Scientist: The binder covers a patch of strands and loops on an HTH LytTR-type domain-containing protein from Lactiplantibacillus, a surface mixing charged and hydrophobic side chains.

The target is: MKVRVVTDKNSTEPRLTLTIPEDFPQREQLVAALAKISLTPATLPVSQHGQAVALPLTAIMFIEATGHNVAVHTPDAVYRASDSLTAIATTLPTNFQRVSKSAVVNVQRVYSLTKTLTGNLLAFQQSPKQLYVSRRYYRPLKLILEQKESSL

The starting 64-residue minibinder is: MVDELIERFSKAMGPEAARFARRNRKKFERILEENPGKPVESDDVQAAANRLYREYEDRKRGLY

The two are predicted to dock like this:
């Protein structure tokens, strides 16, 4: 598929024009996929050092609950969320996947999933942080990561 | 049981993690105390050990 970008100094909103053959059999599938594109980043309300932060979802590597504390991890920081992990998980898009009863990962940030002597560990792009994956969640997560790799 | 946990963790995570585990035996004992009746190889125990070491590394990086 050819992509052409045209800039217009007078435009106030981006436009996307789809030009396809008449009776293109996958037209509705393609339109549905394009309609899901969002230019306003969704955020998660968190805090750091007592300061409220609207953290972009794209920045999040994983979210982990320990007792009453919910930590939200980015490559260079740790934030705290006030809602439960379960409540937060219901609001997240599908690129966030559960990896244990206490953790959810952003699969777009995952570099690798590796079996070790202590279990299954996720490694992340541009961060030394690792996240444990429980046995129950390993196979569903592996399938999702394989689909992500094959779509490159 | 704590010696088995530390041994598994050290073999999986490498020499810096092994040193951390030897110097922080009480923290690994606490993991087992907080997970009574669970084997060392269980998801709950292993996830806690992973989190413990990650918190140490994050503090070394100044993220807390």
């Amino acid at each position: 598929m050819k992509v052409r970008v045209v800039t217009d100094k007078n435009s106030t909103e981006p436009r996307l024009t789809l030009t396809i053959p008449e009776d293109f059999p996958q037209r509705e599938q393609l339109v549905a996929a394009l309609a899901k594109i969002s230019l306003t980043p969704a955020t998660l309300p968190v805090s750091q050092h007592g300061q409220a932060v609207a953290l972009p979802l794209t920045a999040i590597m994983f979210i982990e609950a320990t007792g009453h504390n919910v930590a939200v991890h980015t490559p260079d920081a740790v934030y705290r969320a006030s809602d439960s992990l379960t409540a937060i998980a219901t609001t997240l898009p599908t690129n966030f996947q559960r990896v244990s009863k206490s953790a959810v990962v952003n699969v777009q940030r995952v570099y690798s999933l590796t079996k070790t002597l202590t279990g299954n560990l996720l490694a992340f792009q541009q961060s030394p942080k690792q996240l444990y994956v429980s046995r129950r969640y390993y196979r569903p997560l592996k399938l999702i990561l394989e689909q992500k790799e094959s779509s490159l | 049981m704590v010696d088995e946990l530390i041994e598994r963790f050290s073999k999986a995570m490498g020499p810096e993690a092994a040193r951390f585990a030897r110097r922080n035996r009480k923290k690994f004992e606490r993991i087992l105390e907080e997970n009574p009746g669970k084997p060392v190889e269980s998801d709950d125990v292993q996830a806690a050990a992973n989190r413990l070491y990650r918190e140490y590394e994050d503090r070394k990086r100044g993220l807390y």

Colleague: The binder's fourth helix makes most of the contacts, helped by its first helix and tail. All structures and binding outcomes here are computational estimates, with nothing measured.

Scientist: Take F9K/D43N. Phe9 in helix 1 grazes the target's Thr118, while Asp43 in helix 4 hydrogen-bonds to the target's Tyr132 and Arg135 backbone and lies against Ser134.

Colleague: The modelled interaction gets much weaker, with no reliable pose. Losing either the aromatic ring or the negative charge could be responsible.

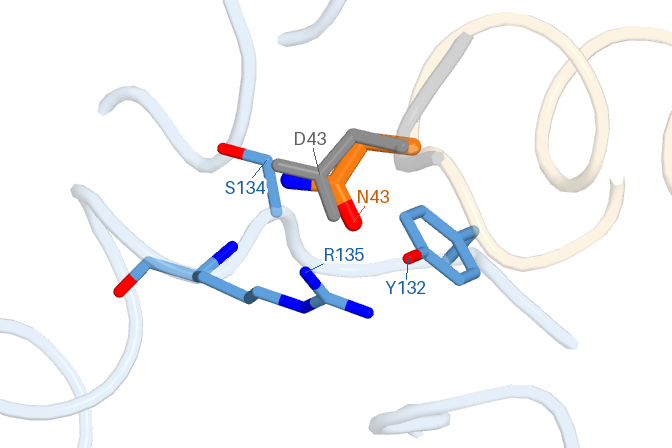
D43N overlaid on the starting pose near Tyr132, Ser134 and Arg135, with the old side chain gray, the new one orange and target residues blue. Here and below, any dashes link polar atoms that lie close in one sampled model; some don't hold up in repeat predictions, and the text doesn't count them.

Scientist: What about A12L? Ala12, in helix 1, rests on the target's Thr118.

Colleague: That swap is predicted to stabilize the complex. Leucine also reaches the target's Gly119, Leu121 and Tyr132, probably covering hydrophobic surface that alanine leaves open. This variant becomes the template, the design that further swaps build on.

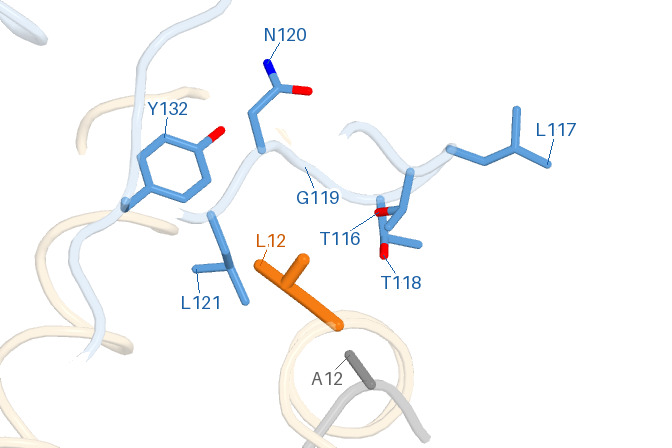
A12L beside the target's Thr118, Gly119, Leu121 and Tyr132.

Scientist: And Q46M, where helix 4 leans on the target's Tyr132?

Colleague: The modelled interaction gets stronger, so Met46 joins the template. It keeps that contact, and the binder's Leu12 gains a backbone hydrogen bond to the target's Thr118. A nonpolar side chain may suit the ring better than an amide.

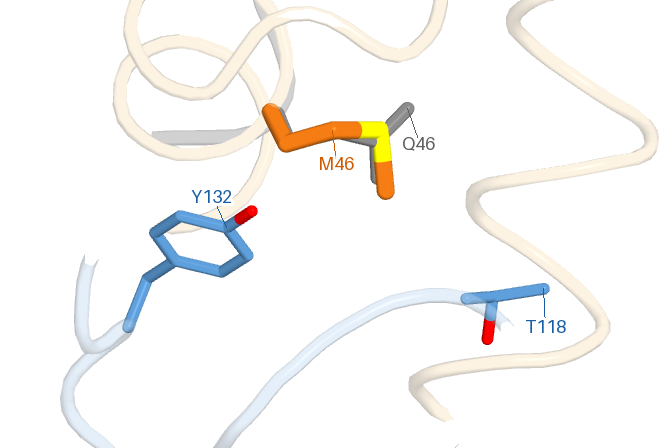
Q46M with the target's Thr118 and Tyr132.

Scientist: How does D43F do? Asp43 has those hydrogen bonds to the target's Tyr132 and Arg135.

Colleague: It is predicted to destabilize the complex severely. Phenylalanine touches the target's Ser100, Lys101, Tyr132 and Ser134 but forms neither bond. Extra bulk apparently cannot replace that polar anchoring.

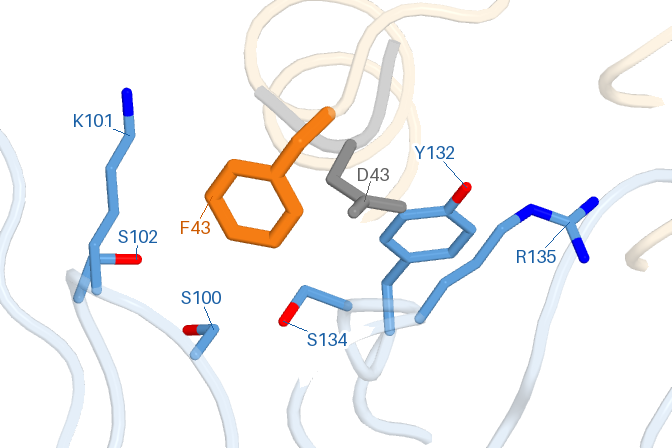
D43F among the target's Ser100, Lys101, Tyr132, Ser134 and Arg135.

Scientist: In K11E/L63S, Lys11 of helix 1 starts against the target's Thr118, and the tail's Leu63 against its Asp76.

Colleague: Here the modelled interaction is far weaker. Glu11 hardly reaches Thr118. Ser63 bonds to the target's backbone at Asp76 and Val78, but the binder's Arg61 loses its links to Pro75 and Asp76. Either swap could be the cause.

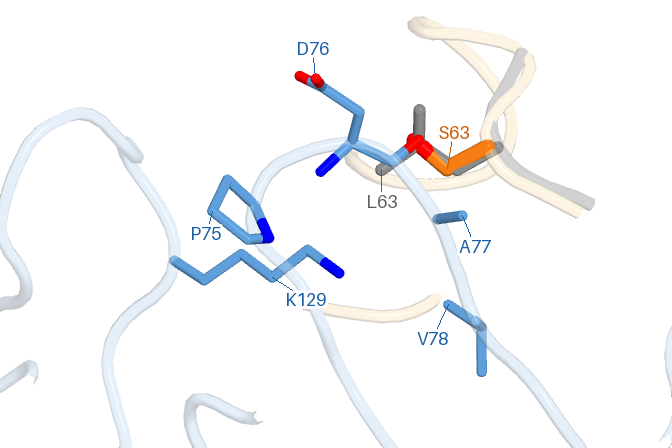
L63S near the target's Asp76, Ala77 and Val78.

Scientist: D58W changes a helix 4 residue that forms a salt bridge with the target's Lys129.

Colleague: A large destabilization is predicted. Tryptophan lies against Lys129 but cannot pair with its charge, which likely explains much of the loss.

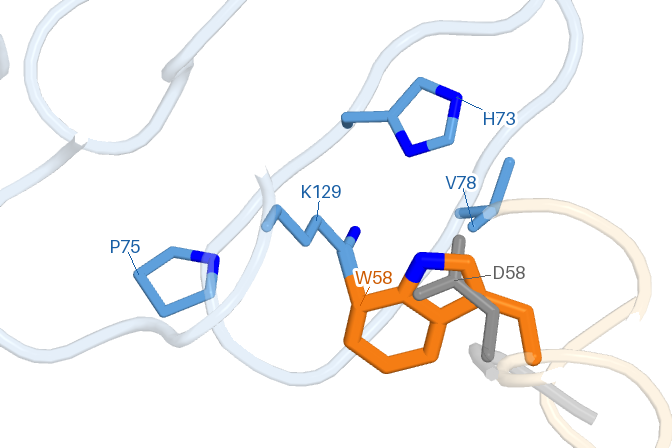
D58W beside the target's Val78 and Lys129.

Scientist: What of E41P/R54L? The loop residue Glu41 bonds through its backbone to the target's Arg135. Arg54, in helix 4, pairs with the target's Glu64, bonds to its Gln130 backbone and touches Phe62 and Lys129.

Colleague: The modelled interaction weakens sharply. Pro41 loses the bond, Leu54 keeps only the packing, and the binder's Arg51 also parts from Glu64. The lost polar links probably matter, though the swaps cannot be separated.

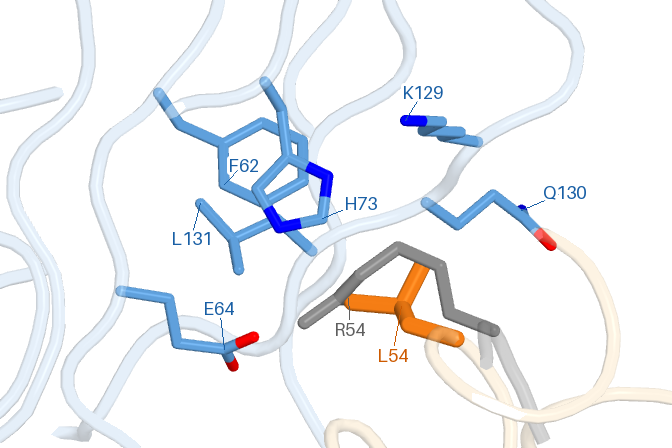
R54L near the target's Phe62, Glu64, Lys129 and Gln130.

Scientist: Consider A47E/N50V in helix 4. Both old residues touch the target's Tyr132, and Asn50 bonds to its backbone and that of Gln130.

Colleague: Together they are predicted to stabilize the complex, and both enter the template. Glu47 hydrogen-bonds to the target's Ser100, despite the nearby negative Glu64. Val50 gives up the backbone bonds and nestles against Leu121 and Tyr132. Either gain might contribute.

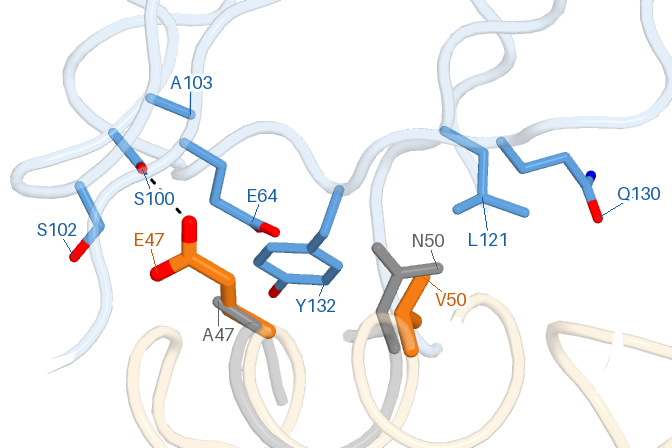
A47E and N50V with the target's Glu64, Ser100, Leu121 and Tyr132.

Scientist: And D43N/E47I? Asp43 holds the target's Tyr132 and Arg135, and Glu47 its Ser100.

Colleague: The modelled interaction gets far weaker, and no dependable pose emerges. Removing two acids near the target's positive Lys101 and Arg135 may be costly.

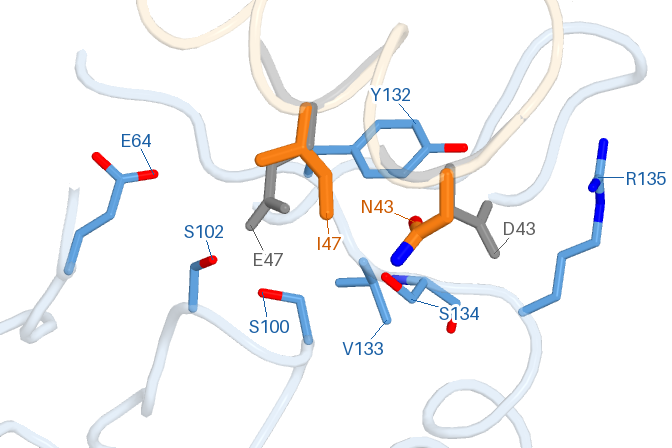
D43N and E47I overlaid on the template's pose near Ser100, Tyr132 and Arg135.

Scientist: D44E lengthens a helix 4 acid that pairs with the target's Lys101.

Colleague: Predicted stability is essentially unchanged, so the template stays. Glu44 only brushes Lys101, suggesting that this salt bridge adds little.

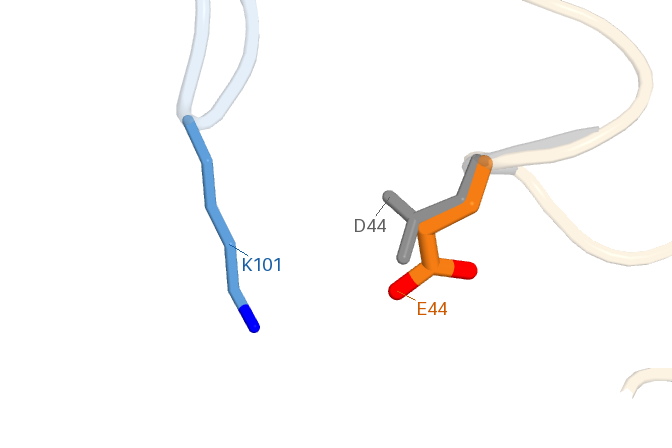
D44E beside the target's Lys101.

Scientist: How about L12S/D43Q? Leu12 spans the target's Thr118, Gly119, Leu121 and Tyr132, while Asp43 bonds to Tyr132 and Arg135.

Colleague: The pair is predicted to destabilize the complex greatly. Ser12 bonds to Thr118 but no longer reaches Leu121 or Tyr132, and Gln43 loses the Tyr132 hydrogen bond. Both losses plausibly count.

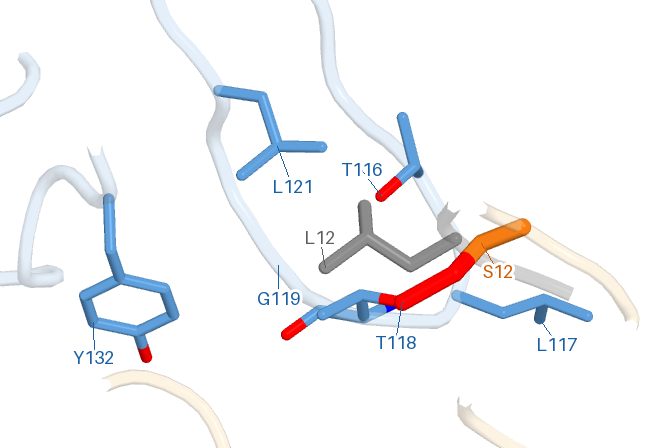
L12S near the target's Leu117, Thr118, Leu121 and Tyr132.

Scientist: What does E47V do? Glu47 bonds to the target's Ser100 and touches Tyr132, close to Glu64.

Colleague: The modelled interaction gets weaker. Valine retains only the Tyr132 contact, so the Ser100 bond seems worth more than relief from the like charge.

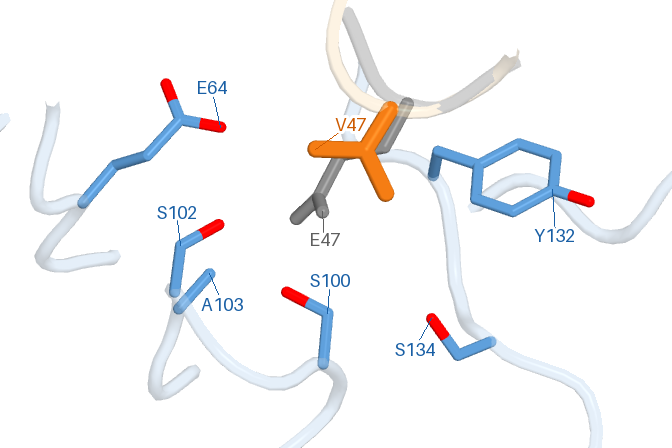
E47V with the target's Glu64, Ser100 and Tyr132.

Scientist: K11A/M13Q alters helix 1, where Lys11 meets the target's Thr118 and Met13 its Leu121 and Gln130.

Colleague: The modelled interaction holds about level, and neither swap is kept. Ala11 almost leaves Thr118, while Gln13 stays on Leu121 and hydrogen-bonds to Gln130. These positions may be tolerant, or the effects may cancel.

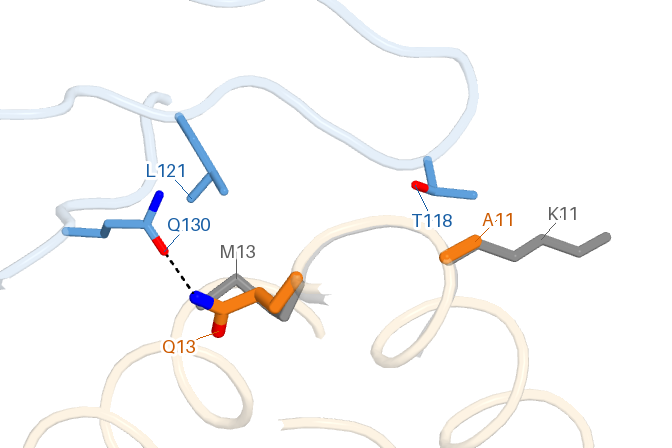
K11A and M13Q near the target's Thr118, Leu121 and Gln130.

Scientist: And D43E/D44S? Asp43 bonds to the target's Tyr132 and Arg135, and Asp44 pairs with its Lys101.

Colleague: This variant is predicted to destabilize the complex. Glu43 gains a salt bridge to Arg135 but drops the Tyr132 hydrogen bond, and Ser44 makes no lasting contact. Glutamate may be too long, though serine could share the blame.

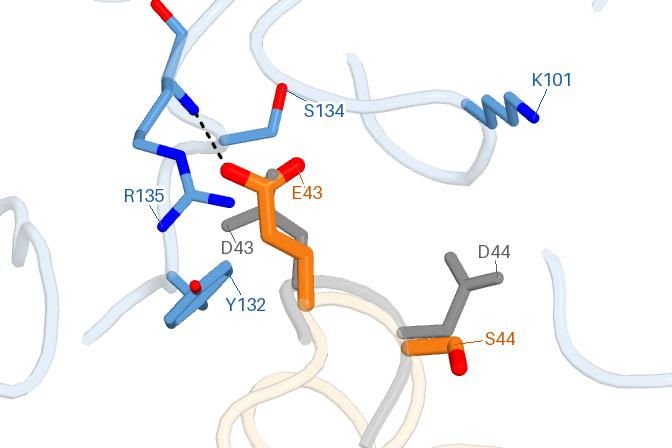
D43E and D44S with the target's Lys101, Tyr132, Ser134 and Arg135.

Scientist: D43Y/R54F replaces Asp43, bonded to the target's Tyr132 and Arg135, and Arg54, bonded to its Glu64 and Gln130.

Colleague: Much weaker binding is predicted, without a trustworthy pose. Presumably rings cannot stand in for these charged groups, but their separate effects are unknown.

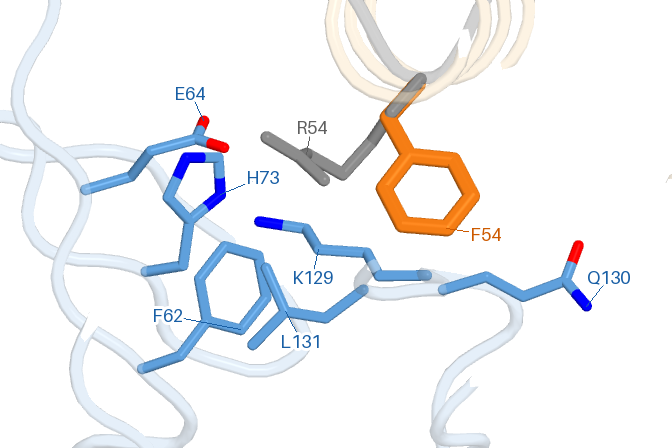
R54F overlaid on the template's pose near Phe62, Glu64, Lys129 and Gln130.

Scientist: What about E41D, in the loop whose backbone bonds to the target's Arg135?

Colleague: It leaves the modelled interaction much the same, and the template stands. Asp41 keeps the bond, which probably depends little on side-chain length.

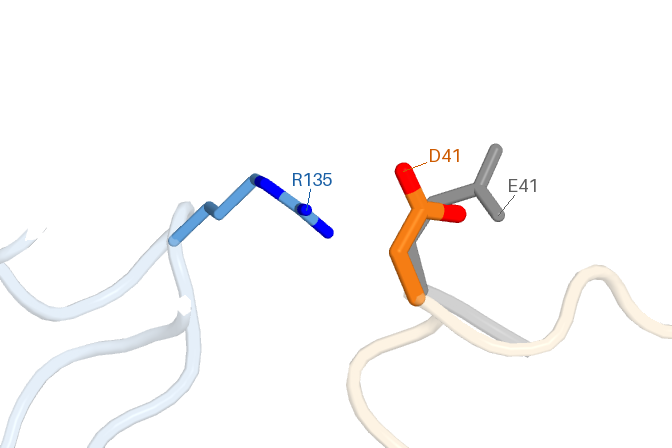
E41D beside the target's Arg135.

Scientist: In D43E/L63W, Asp43 begins bonded to the target's Tyr132 and Arg135, and Leu63 rests on its Asp76.

Colleague: The modelled interaction weakens. Glu43 again lacks the Tyr132 hydrogen bond. Trp63 adds contacts with the target's Pro128, Lys129 and Val78, but the binder's Arg61 lets go of Pro75 and Asp76. Either loss might outweigh the added packing.

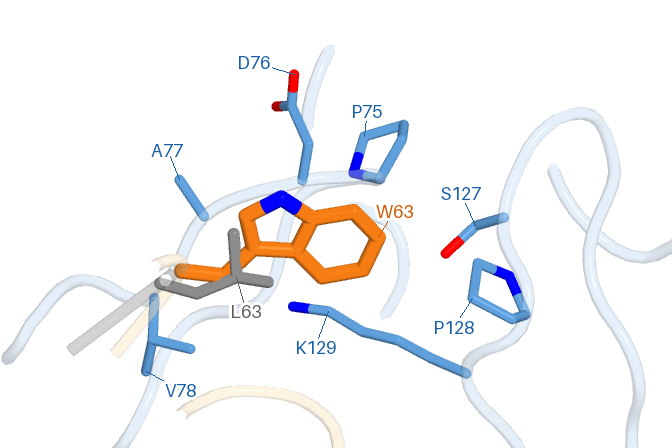
L63W near the target's Asp76, Val78, Pro128 and Lys129.

Scientist: Which design comes out best overall?

Colleague: The template carrying A12L/Q46M/A47E/N50V, whose confidently modelled interaction is far stronger than the starting design's.

Its sequence is: MVDELIERFSKLMGPEAARFARRNRKKFERILEENPGKPVESDDVMEAAVRLYREYEDRKRGLY

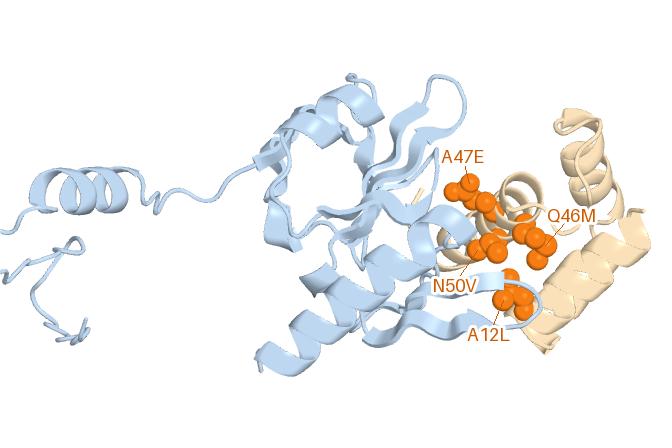
The final complex, with the target pale blue, the binder pale orange and the changed side chains as orange spheres.

Scientist: So what does this target want from a binder?

Colleague: The predictions favor nonpolar side chains around the target's Leu121 and Tyr132: the binder's Leu12, Met46 and, less certainly, Val50. They also favor particular polar partners: Asp43 for the target's Tyr132 and Arg135, Glu47 for its Ser100, Asp58 for its Lys129 and probably Arg54 for its Glu64. Binder positions 41 and 44 accept either acid.

They disfavor trading those polar anchors for hydrophobic side chains, and every variant that replaces Asp43 is predicted to bind more weakly. Tail swaps that disturb the binder's Arg61 also deserve caution, though that evidence comes only from paired swaps.